Q: A threonine stands out at this site, set in a loop among acidic residues. The target is a NIPSNAP family protein from Micrococcales: MITCVVHYTIDPTELDAFEKFAREWIRLVTKHGGTHHGYFLPAEGASDQAEALFSFESLAAYEAYRERFGVDPEFIEADLIRDRSGCVIRYDRTFMRPLMQ

The starting minibinder is: MSRRRRRRVRREFRRIVRRLLREALRIYIALLAAGVTAETRYEARQALRAAFRRAKSQLRRITPSRSFRRRLKRIFLILLRIIERA

How do they meet?

A: Every structure and binding outcome here is computed, not measured. The binder's second and third helices surround that threonine, target T13, with F52, K73, F76 and L77. Basic binder residues pair with target E14, D16, E19 and E44, while binder R45 and E84 hydrogen-bond to the target loop spanning A43 to S47.

Q: What does A38P/R45K do to the binder's affinity?

A: It raises predicted affinity, so both mutations are kept. Proline rests against target E44 as alanine does. Lysine preserves arginine's hydrogen bonds to the target backbone at A43 and G45 and adds one to S47, perhaps fitting this loop better, though neither mutation is tested alone. Binder R49 trades its salt bridges for a bond to target P12's backbone.

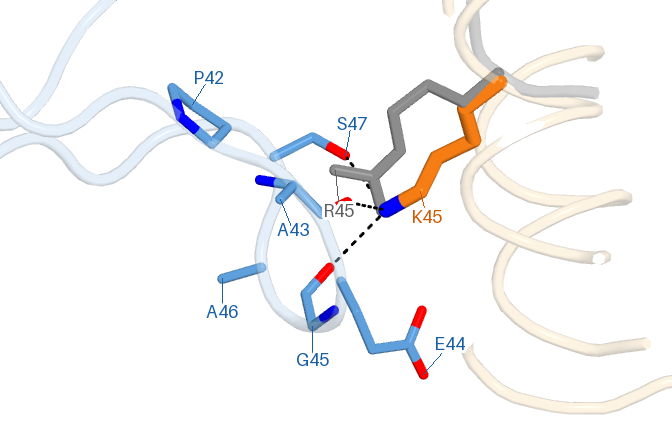
R45K beside target residues P42 to S47, with the old side chain gray, the new one orange and the target's residues blue. In every panel, a dashed line is a polar contact in that particular model; a bond that most other predictions lack is treated as absent in the text.

Q: Does K45R/L80P strengthen binding?

A: No, predicted binding gets much weaker, and no reliable complex emerges. Arginine restores the starting residue, while proline replaces a leucine touching target P12 and S47. Proline may distort the third helix, but its effect is not isolated.

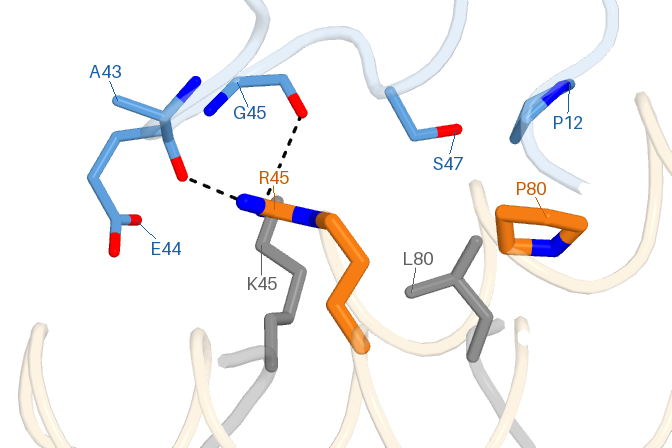
K45R/L80P with target P12, A43, G45 and S47.

Q: Does the R53W/F76Y mutant gain or lose affinity against the best design so far?

A: It is predicted to lose a great deal, and its placement is uncertain. Tryptophan cannot reproduce arginine's salt bridge to target D16, and tyrosine adds a hydroxyl to a ring lying against target T13. Either could matter.

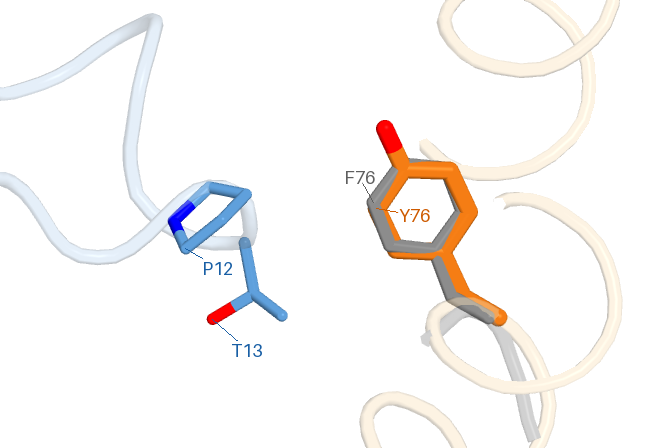
F76Y laid onto the earlier design's pose, near target P12 and T13.

Q: Does P38R/K45Q/K73H/E84L improve recognition of the target?

A: No, modelled recognition worsens sharply, with no dependable binding arrangement. The replaced residues touch target E44, bond to the loop around it and pair with target E14. Disturbing so many polar interactions together plausibly unseats the binder.

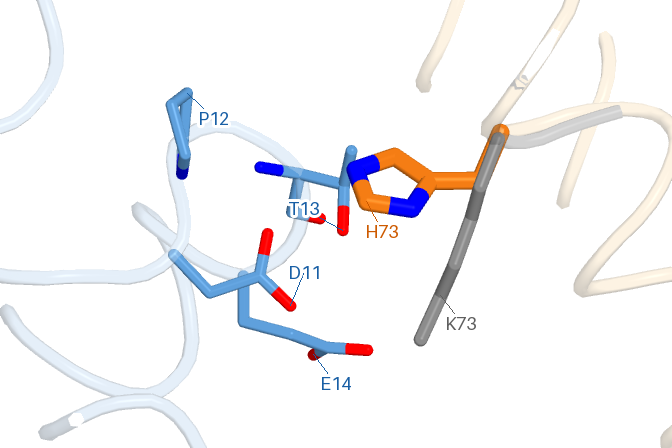
K73H laid onto the earlier design's pose, beside target D11 to E14.

Q: True or false: relative to the best design so far, P38L/L77F would favor binding.

A: False; it is expected to disfavor binding. Leucine still meets target E44, but phenylalanine keeps only target P12, losing T13. Binder K45 loses its bonds to target G45 and S47, and new salt bridges to target E44 and D11 apparently fail to compensate.

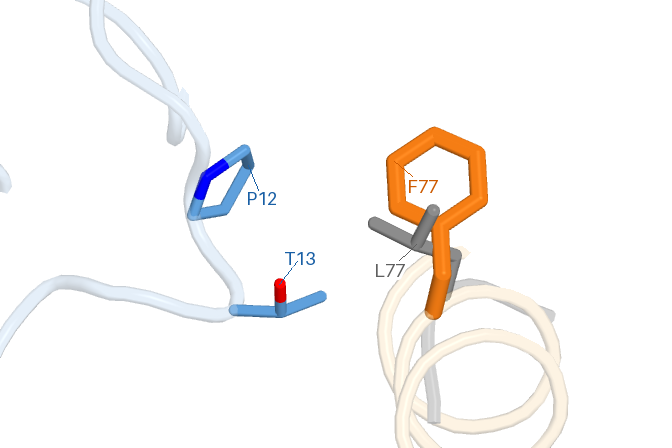
L77F beside target P12 and T13.

Q: What does R49E/R53E/R69Y/E84M do to affinity?

A: It lowers predicted affinity severely, and the binder can no longer be placed with confidence. Glutamates replace arginines that contact target P12, L15 and D16, and may be repelled by this acidic stretch. Methionine removes the carboxylate that bonds to target S47, while binder R69 has no lasting contact to lose.

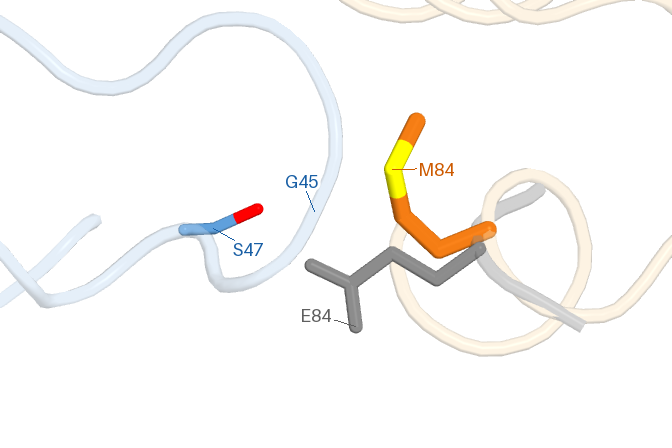
E84M laid onto the earlier design's pose, near target G45 and S47.

Q: Does Y42F/F52L/R69K/I78G strengthen binding?

A: Yes, computed binding strengthens, and all four carry forward. Binder F42 and L52 retain the contacts with target A43 and T13, suggesting smaller nonpolar groups suffice. Binder K69 only grazes target E14, and position 78 stays out of contact. Binder R49 regains target D16 and E19, and binder K56 pairs with E14. No single mutation can take the credit.

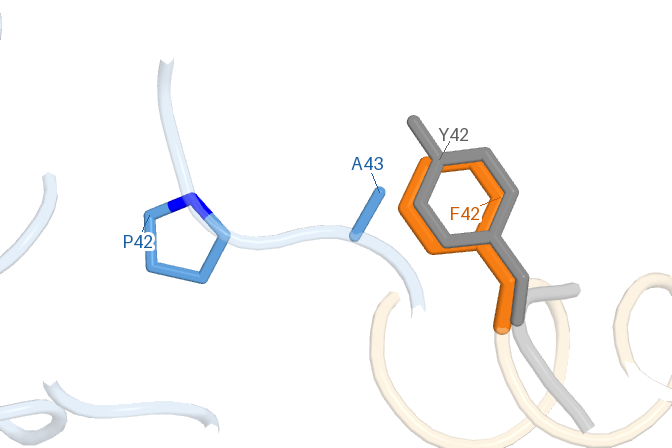
Y42F beside target P42 and A43.

Q: Does the A51P/K56N/I75V mutant gain or lose affinity?

A: It gains predicted affinity, making this the best design so far. The contacts do not explain why: binder positions 51 and 75 have no lasting ones, and asparagine gives up lysine's links to target T13 and E14, although binder K73 gains a hydrogen bond to T13.

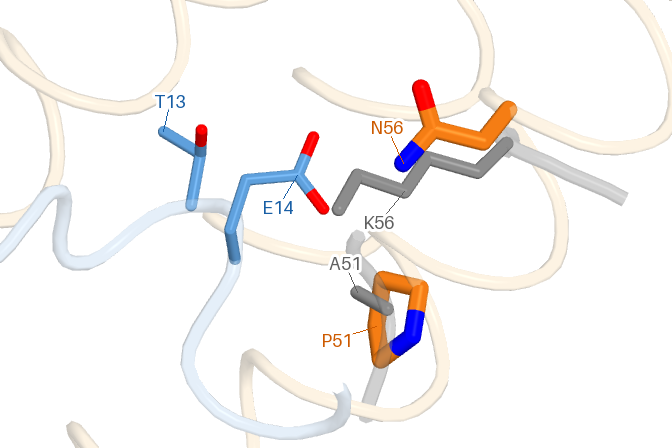
A51P/K56N with target T13 and E14.

Q: Does K73Q confer better recognition?

A: No, predicted recognition worsens. Lysine bridges target D11 and E14 while bonding to and leaning on T13. With glutamine the binder sits differently, and this residue merely brushes target R84. A positive charge between those acids likely helps set the binder's position.

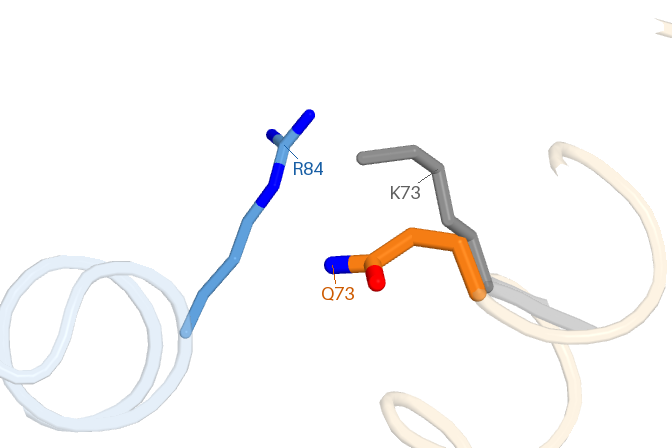
K73Q near target R84, with the old binder laid onto the new pose.

Q: True or false: L79V would favor binding.

A: True; modelled binding improves, and valine is kept. Neither side chain makes lasting contact with the target, so the interface offers no explanation.

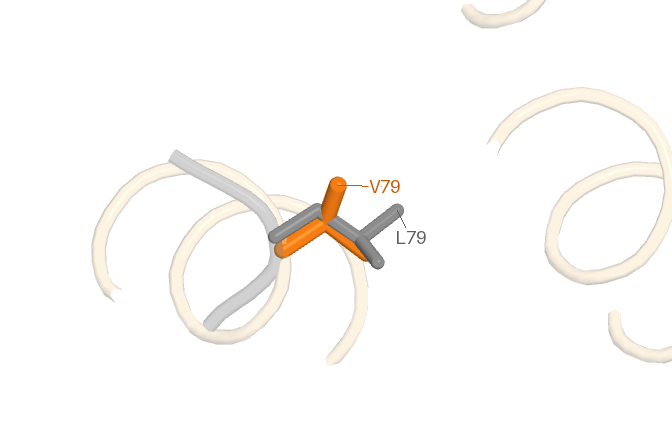
L79V, with no target residue close enough to draw.

Q: What does L52V/E84Q do to affinity?

A: It greatly lowers predicted affinity, leaving no trustworthy complex. Valine may be too short to reach target T13 as leucine does, and neutral glutamine may be a poorer partner than glutamate for target S47's backbone and hydroxyl.

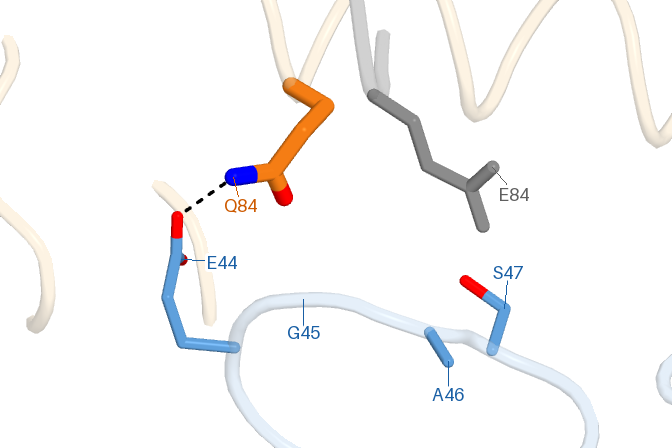
E84Q beside target E44 to S47.

Q: Does R41K/R49Q/K69H/E84D strengthen binding?

A: No, computed binding is far weaker. Binder K41 still pairs with target E44, but glutamine and histidine forfeit the salt bridges to target D16, E19 and E14. Binder D84 keeps a bond to target S47 yet lies near target E44, where repulsion is plausible. Binder K45 also loses its backbone bonds.

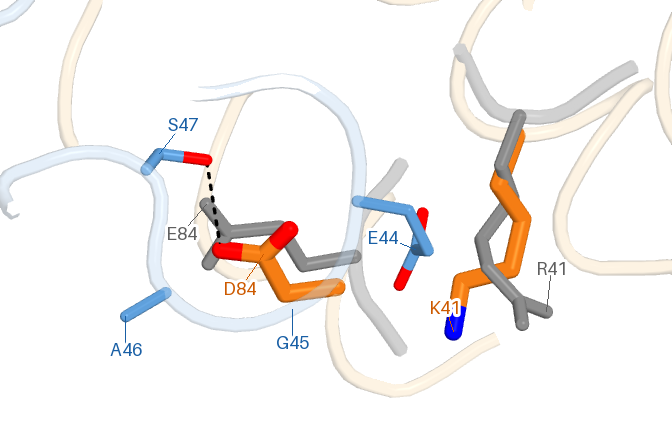
R41K/E84D beside target E44 to S47.

Q: Does the R49E/L80V mutant gain or lose affinity?

A: It suffers a large loss of predicted affinity. Glutamate loses arginine's contacts with target L15, D16 and E19, as might be expected of an acid facing acids. The shorter valine leaves target P12 and only skims S47.

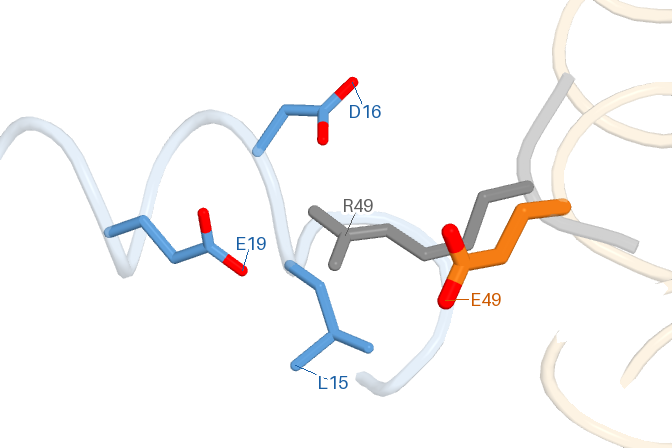
R49E with target L15, D16 and E19.

Q: Does F42N/K69R/E84D improve recognition?

A: No, modelled recognition worsens. Asparagine still touches target A43, but lysine's salt bridge to target E14 and glutamate's bonds to target S47 fade to glancing contacts. Both mutants containing D84 lose the bond to S47's backbone, so aspartate may be too short.

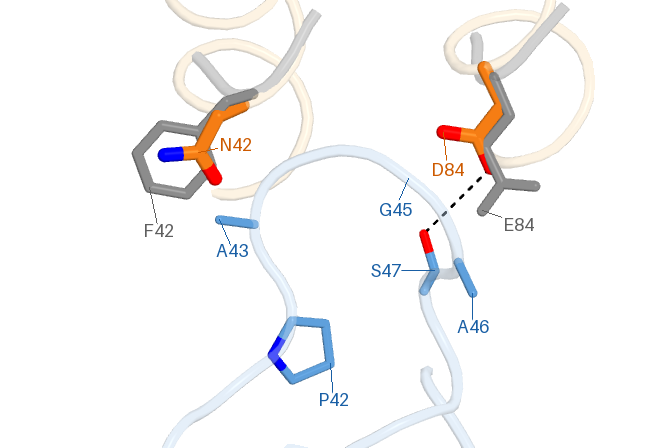
F42N/E84D with target P42, A43, G45 and S47.

Q: True or false: K45H/L77S would favor binding.

A: False; it is expected to disfavor binding strongly. Histidine makes none of lysine's bonds to target A43, G45 and S47, and serine hardly reaches target T13, where leucine covers both P12 and T13. Lost reach and lost nonpolar surface may both contribute.

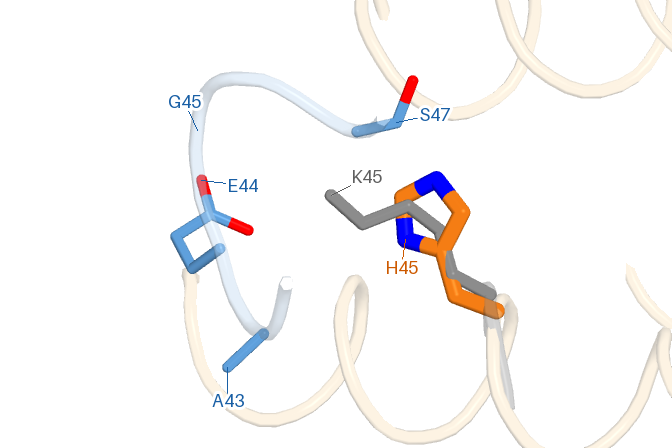
K45H with target A43, E44, G45 and S47.

Q: What does R53Q do to affinity?

A: It lowers computed affinity. The salt bridge to target D16 becomes a hydrogen bond from a neutral side chain. As this is the only mutation, it suggests that charge itself matters here.

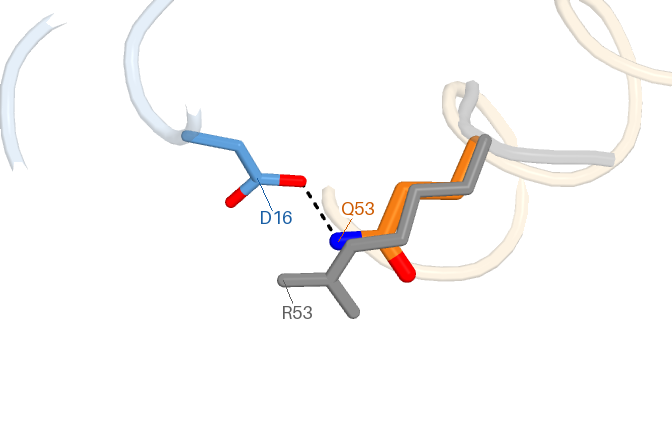
R53Q beside target D16.

Q: Does F42W/R53H/K73H/L77N strengthen binding?

A: No, predicted binding weakens steeply. Tryptophan still meets target A43, but the histidines, probably mostly uncharged, lose the salt bridges to target D16, D11 and E14, even though binder H73 holds onto target T13. Asparagine keeps target P12 and loses T13.

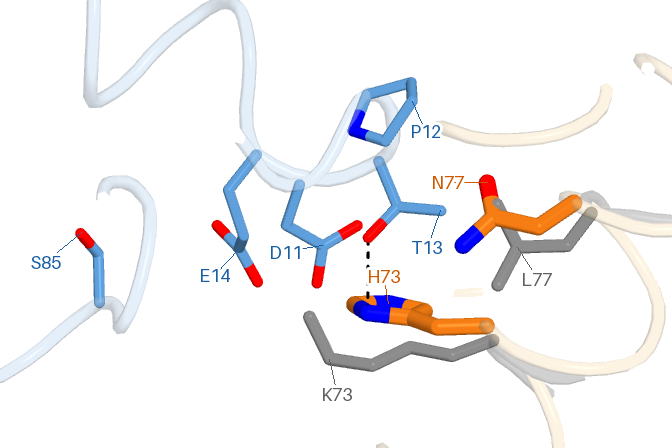
K73H/L77N with target D11 to E14 and S85.

Q: Which design comes out best overall?

A: The one carrying A38P/Y42F/R45K/A51P/F52L/K56N/R69K/I75V/I78G/L79V. Its interface is confidently modelled, and it is predicted to bind far better than the start: MSRRRRRRVRREFRRIVRRLLREALRIYIALLAAGVTPETRFEAKQALRAPLRRANSQLRRITPSRSFKRRLKRVFLGVLRIIERA

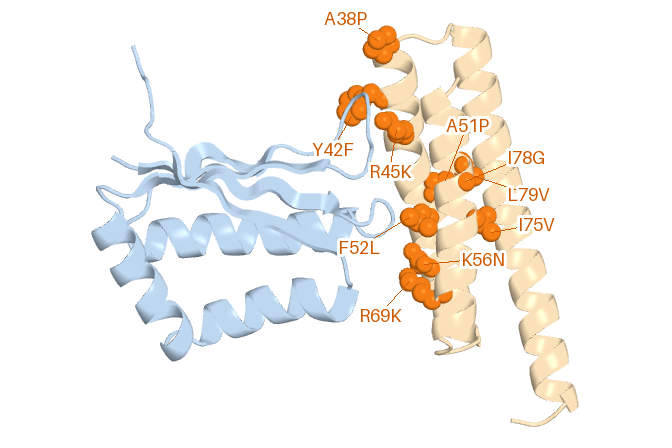
The final complex, with the target pale blue, the binder pale orange and side chains that differ from the start as orange spheres.

Q: What does this target want from a binder?

A: The predictions favor long, positive side chains facing its acids. The clearest cases are binder K73, between target D11 and E14, and binder R53, at target D16. Binder R49, K69 and R41 add pairings with target D16 and E19, E14, and E44, respectively.

They also favor nonpolar cover for target P12 and T13 from binder L52, F76, L77 and L80, with binder F42 against target A43. The target loop from A43 to S47 suits hydrogen bonds from a lysine at binder position 45 and a glutamate at 84.

The predictions argue against neutralizing binder positions 53 or 73. Less certainly, because these mutations come in combinations, they disfavor an acid at 49, replacing E84, putting polar residues at 77, and shortening L80 or turning it into proline.